# Fitting a helical minibinder to a cyclic nucleotide-binding domain

How does a small protein grip a surface where greasy side chains lie among acids and bases? Covering hydrocarbon is generally rewarding, but a polar group stripped of water needs a new partner. That is the problem posed by this site on a cyclic nucleotide-binding domain-containing protein from Rhodospirillales.

Target sequence: MMGSEKSTAEKIADELLRASSNEDEQRASGPEQSEKHPFPKKVFEANQKIFDENDVADTAYILSSGAVDIRIGTLGDTPRLLTTIKVGDVFGELALLEERSHNAAAITTERSEVLEIPRKEFLNRLGASDLVMKTVVVHLSRRLSETTIELEELRKARWDG

The starting binder has 63 residues and two helices: MSAADMTPDQRLARFDRRFGREAREQLAELRRQGASPLDIAIAKGILRGIHIELRLELEEVLS

This is the structural model for those sequences.
């Protein structure tokens, strides 16, 4: 049933492939490409880890079907759900941007399919998009601002109390 | 109400609301600038990751 209609995730992956391999040689030269995207598909059964805390990050993912939770503390007593990933979402990419290990686990909650975006292809797309880099700059600014504000408020509360 | 009077849970809820609002505004701006569906999906993922990381850092500070 899904062979004749591309999922949202496959459409996004096709676009990523197209942008990374052909910048302006032949505009819109791609025919229908539901079966030609280069990103490997991988299937996970329910309750499997796609990646875990402290795993080396060399791949970002697009959820093409199923459902995935992002959790922390999965090695400890009280695993905690941080958010859920929807079909069409990209996840696991922040560790690639920061060149560090994953800070959370991605765990399927049902049988799921993902498209794997290798680090090189992902970073090539980032280098071609000033809009995504603007998002990263906002992140750094917010980290500094929010942390500074909270620390100052906590200092005042402790001294007054 | 002064921020100095807020409990840790109230501070985290305020952060979540502020982040959510600003993230929606940033995504809307990207759409106005002509970002492709792929760029929007990537930006959404990055914002979600940033939200998680900042929230965890704030929780540590507030503990």
């Amino acid at each position: 049933m899904m062979g004749s209609e591309k999922s949202t995730a496959e459409k996004i992956a096709d676009e990523l492939l197209r942008a990374s391999s052909n910048e302006d040689e032949q505009r819109a030269s791609g025919p229908e490409q539901s079966e030609k995207h280069p990103f490997p598909k991988k299937v996970f059964e329910a309750n499997q880890k796609i990646f875990d805390e402290n795993d080396v990050a060399d791949t970002a993912y697009i959820l093409s079907s199923g459902a995935v939770d992002i959790r922390i503390g999965t090695l400890g007593d009280t695993p905690r759900l941080l958010t859920t990933i929807k079909v069409g979402d990209v996840f696991g990419e922040l560790a690639l941007l920061e060149e560090r290990s994953h800070n959370a686990a991605a765990i399927t909650t049902e049988r799921s399919e993902v498209l794997e975006i290798p680090r090189k292809e992902f970073l090539n797309r980032l280098g071609a998009s000033d809009l995504v880099m603007k998002t990263v700059v906002v992140h750094l600014s917010r980290r500094l601002s929010e942390t500074t504000i909270e620390l100052e408020e906590l200092r005042k509360a402790r001294w007054d109390g | 109400m002064s921020a100095a009077d807020m409990t840790p849970d109230q501070r985290l809820a305020r952060f979540d609301r502020r982040f959510g609002r600003e993230a929606r505004e940033q995504l809307a701006e990207l759409r106005r600038q002509g970002a492709s569906p792929l760029d929007i999906a990537i930006a959404k993922g990055i914002l979600r990751g940033i939200h998680i990381e900042l929230r965890l850092e704030l929780e540590e500070v507030l503990s």

All structures and effects here are a model's predictions, plausible but untested by experiment. Each step modifies the running best, and substitutions made together share one verdict. Residues belong to the binder unless assigned to the target.

## The second helix and its surroundings

What do Q33L, I42S and R48H do? Q33 rests on target L131 and I42 on target F122. R48 lies against target T83 and I85, pairs with target D89 and hydrogen-bonds to the backbone of target V90.

Result: The calculation strongly disfavors the step, and no reliable pose emerges. Serine offers little hydrocarbon, and histidine probably lacks arginine's reach and charge.

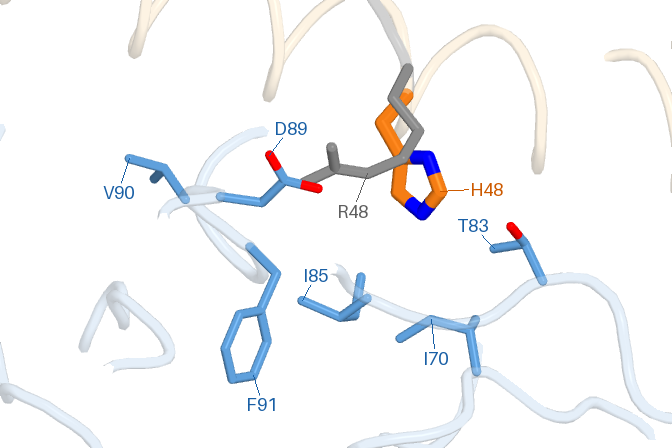
R48H beside target T83, I85, D89 and V90, with the old side chain gray, the new one orange and target residues blue. Here and below, any dashes link polar atoms that lie close in one sampled model; the text goes by what most predictions agree on, which may be fewer bonds.

How do G49H, L54S and E57Y fare? G49 grazes target L94, while L54 and E57 have no lasting partners.

Result: They are predicted to be deleterious. The binder cannot be placed with confidence, perhaps because a ring crowds the space beside glycine.

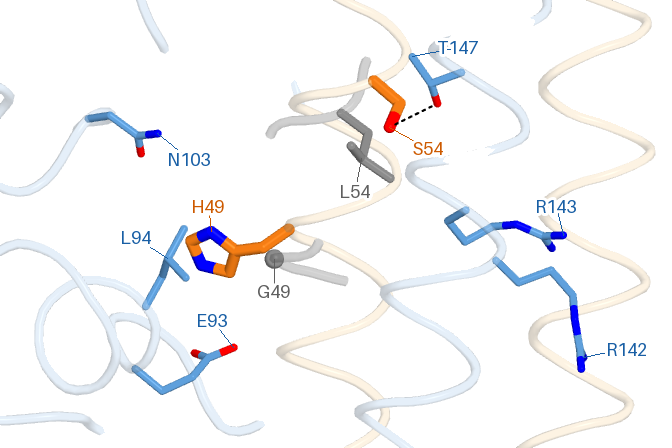
L54S and G49H near target E93, L94 and T147.

What about L47F with G49S? L47 makes no consistent contact, and G49 still only brushes target L94.

Result: The pair is predicted to stabilize the complex and becomes the running best. F47 meets target V136 and H139, while S49 hydrogen-bonds to target E93 and sits against target L94. The ring likely covers unused surface as the small hydroxyl satisfies an acid.

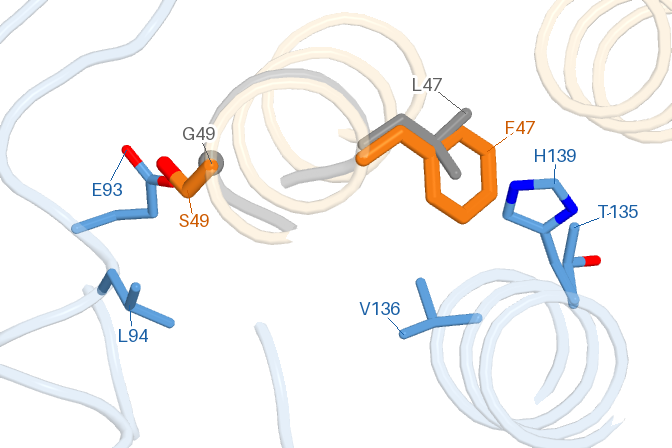
L47F and G49S with target E93, L94, V136 and H139.

What follows from R11I, S49I and I52G? R11 pairs with target E150 and touches target L154, S49 bonds to target E93, and I52 covers target L82 and T83.

Result: Much weaker binding is predicted, with no trustworthy pose. Isoleucine can supply neither polar interaction, and glycine gives up packing and may loosen the helix.

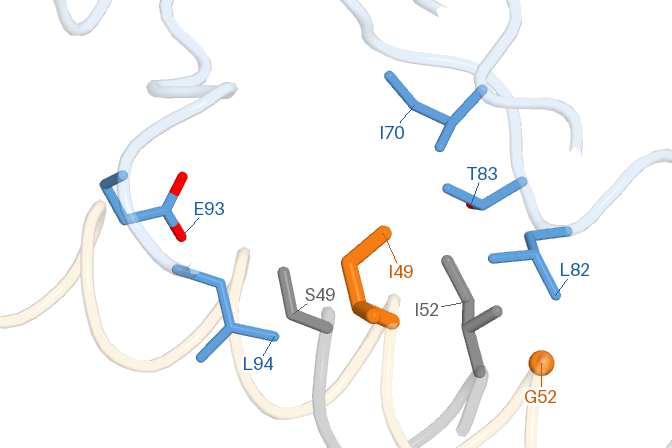
S49I and I52G near target L82, T83, E93 and L94.

And L38R, R48V and I52V? L38 nestles among target I12, E15, L16 and R125. R48 engages target I85, V90 and now E93, while I52 covers target L82 and T83.

Result: The complex is predicted to be greatly destabilized, and its geometry is uncertain. Plausibly, R38 brings positive charge too near target R125, while valine cannot replace R48's polar bonds.

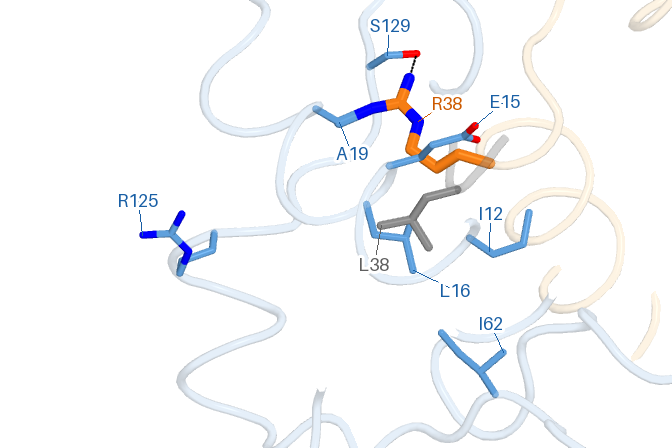
L38R among target I12, E15, L16 and R125.

## The flanks of the interface

How does the site respond to F15M, R18H and E59L? F15 and R18 skim target R143, F15 also skims target T147, and E59 forms a salt bridge with target R80.

Result: This set is strongly disfavored by the calculation. M15 has no stable partner, H18 grazes target E146, and L59 only brushes target R80. L56 also leaves target L82, so losing the salt bridge may loosen that end.

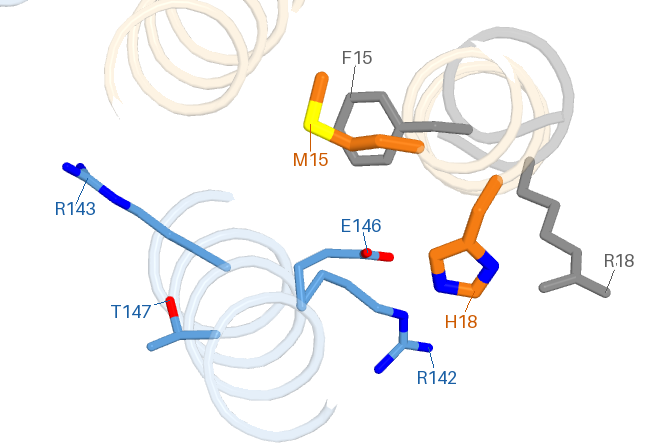
R18H and F15M near target R143, E146 and T147.

What comes of Q26A, A35V and V61A? Q26 contacts target T135 and H139, loop residue A35 has no regular partner, and V61 lies on target L151 and L154.

Result: Tighter binding is predicted, and all three are carried forward. Both alanines make only slight contact, but V35 reaches target L131 and L58 settles against target E150. The added loop packing may help, as may alanine's preference for helices.

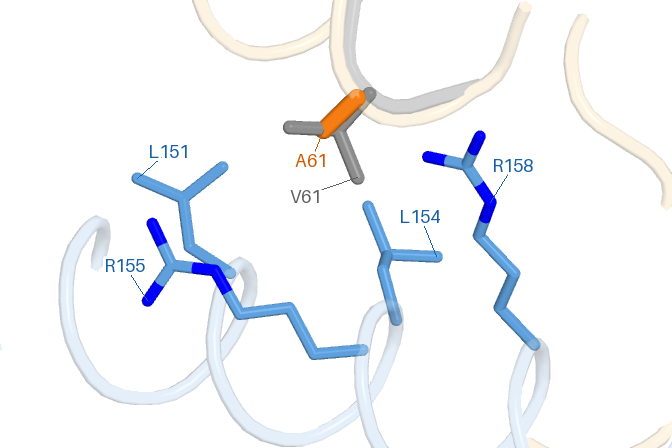
V61A beside target L151 and L154.

## The middle of the second helix

Where do I46N and I52W lead? I46 sits among target L97, L126 and V136, its backbone bonded to target E93. I52 covers target L82 and T83.

Result: The prediction is severely deleterious, without a dependable pose. Asparagine likely puts an unsatisfied amide among hydrocarbons, and tryptophan may not fit.

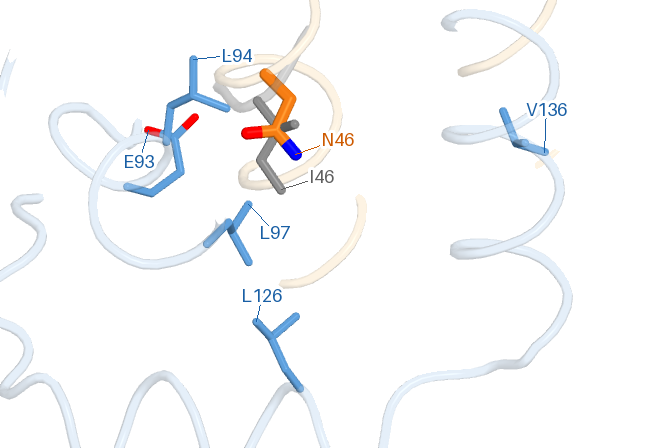
I46N among target L97, L126 and V136.

What is the effect of A41V, R48N and L62F? A41 grazes target I12, G88 and V90, R48 touches target I85 and pairs with target D89, and L62 rests on target L154.

Result: The design is predicted to bind far more weakly. V41 packs against target I12 and F62 retains target L154, but N48 scarcely reaches target D89. The lost salt bridge is a likely contributor.

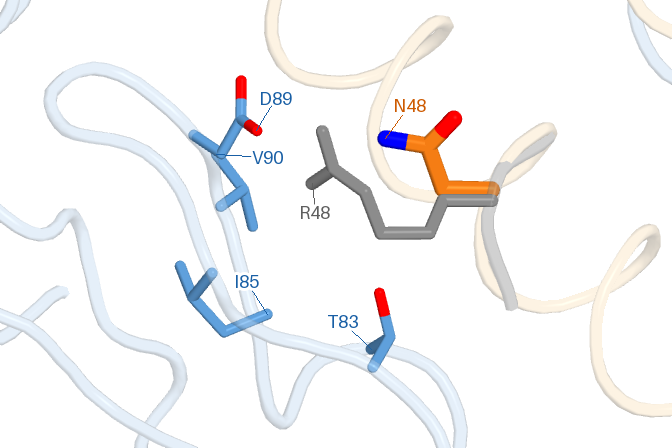
R48N beside target I85 and D89.

How about R14L, I46Y and E57M? R14 pairs with target E150, I46 occupies the hydrophobic patch around target L97, and E57 brushes target L151.

Result: Substantial destabilization is predicted. L14 loses its partner and M57 adds little, although Y46 extends its contacts to target L94 and F122. Touching more need not mean fitting better: the ring may be too bulky or too polar here.

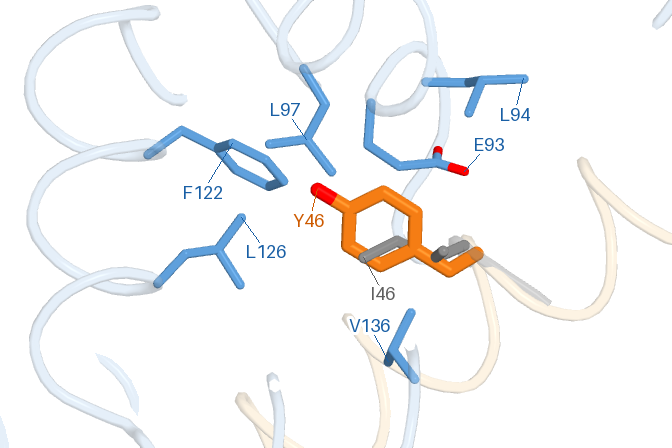
I46Y with target L94, L97, F122, L126 and V136.

What happens when V35A, F47L and S49G restore starting residues? V35 touches target L131, F47 target V136 and H139, and S49 target E93 and L94.

Result: The calculation disfavors the reversal. A35 and G49 make only glancing contacts, and L47 keeps target H139 but loses V136. Reduced packing and the missing hydrogen bond to target E93 probably both count.

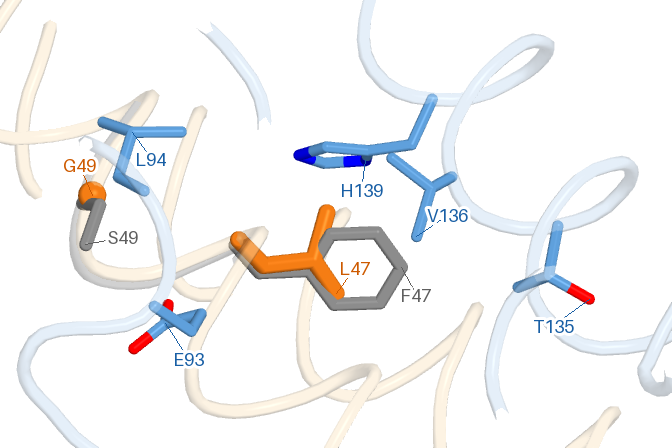
F47L and S49G near target E93, L94, V136 and H139.

What of L38A with S49T? L38 now leans on target R125, and S49 still meets target E93 and L94.

Result: The pair is predicted to be highly deleterious. T49 keeps serine's contacts, and A38 lies against target I12, E15 and L16 instead of R125. These contacts leave the size of the loss unexplained.

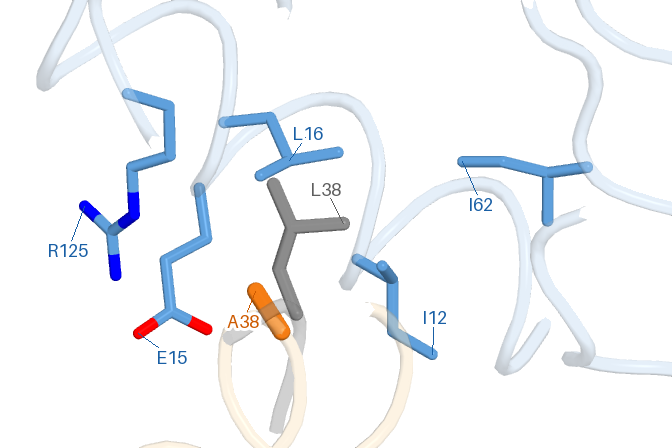
L38A among target I12, E15, L16 and R125.

## Across both helices and the loop

How do E22R and R48I behave? E22 pairs with target R143, though it lies near the acidic target E146. R48 contacts target I85 and D89.

Result: The calculation weighs heavily against them. R22 faces target R142 and R143, I48 only grazes target T83 and D89, and R11 loses its bridge to target E150. Attraction has apparently given way to repulsion.

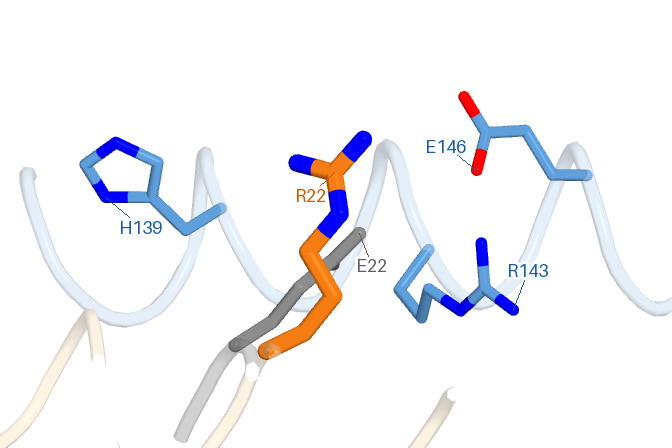
E22R near target H139, R143 and E146.

What do A3I, G45S and I50V bring? A3 has no settled contact, G45 skims target V90 and E93, and I50 touches target L94 and L140.

Result: They are predicted to be beneficial and join the running best. I3 brushes target E150, S45 fits against target V90 and E93, and V50 retains only target L140. Elsewhere, F15 gains target T147 and E22 hydrogen-bonds to target H139, although R14 loses its salt bridge. Serine may fill a small gap, letting the helices settle differently.

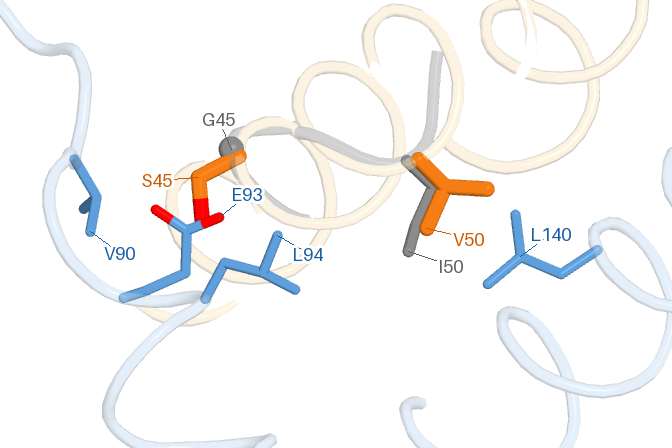
G45S and I50V with target V90, E93, L94 and L140.

What about K44N and E59Y? K44 forms a salt bridge with target D89, and E59 another with target R80.

Result: A large drop in affinity is predicted. N44 hardly touches target D89, and Y59 finds no consistent partner. R48 takes up target D89, but this apparently cannot compensate.

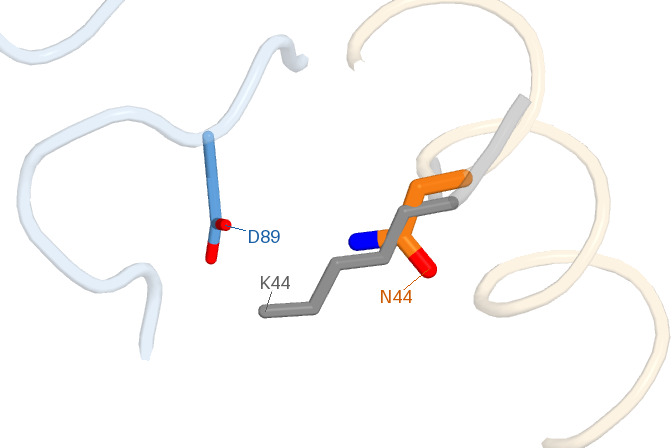
K44N beside target D89.

And Q33R, S36A and I40V? Q33 rests on target L131, S36 hydrogen-bonds to target E15 and R125, and I40 has no persistent contact.

Result: The step is predicted to be neutral, and the running best stands. R33 still covers target L131, V40 remains unengaged, and A36 loses the hydrogen bonds. Water may readily replace those bonds.

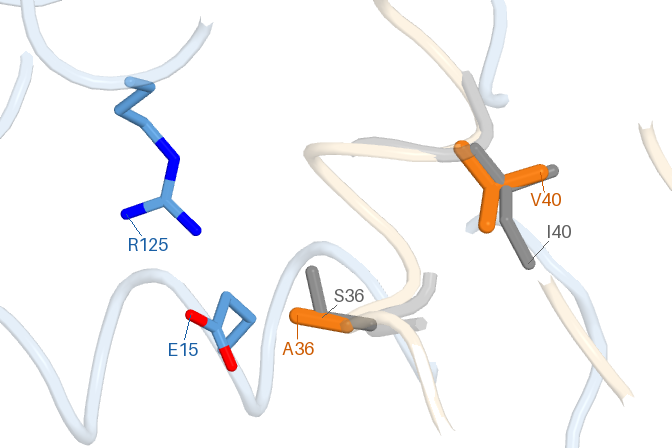
S36A and I40V, with target E15 and R125.

## What the target asks of a binder

The best design carries A3I, Q26A, A35V, G45S, L47F, G49S, I50V and V61A, and the calculation strongly favors it over the start: MSIADMTPDQRLARFDRRFGREAREALAELRRQGVSPLDIAIAKSIFRSVHIELRLELEEALS

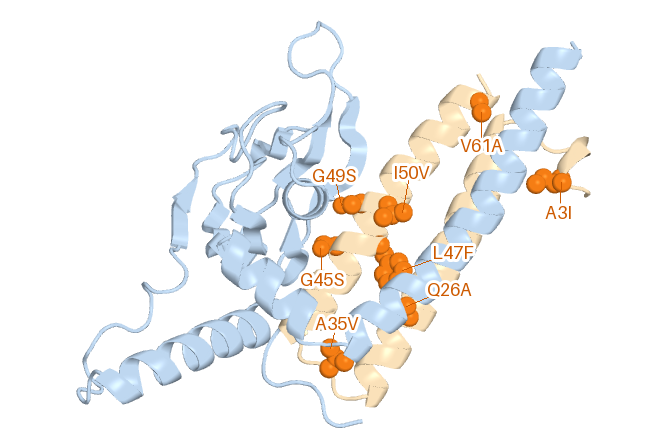
The final complex, with the target pale blue, the binder pale orange and side chains that differ from the start as orange spheres.

No substitution was tested alone, so these preferences are inferred. The predictions favor a hydrophobic second helix: L38 near target I12 and L16, I42 on target F122, I46 against target L97 and L126, F47 over target V136 and H139, and I52 on target L82. Small serines suit positions 45 and 49 beside target E93, and valine suits the loop at 35.

Around that core, they favor complementary charges: K44 and R48 toward target D89 and E93, R11 toward target E150, E22 toward target R142 and R143, and E59 toward target R80. They argue against shortening R48, neutralizing or reversing these charges, replacing L38 or I52, putting polar side chains at 46, and going larger than serine at 49.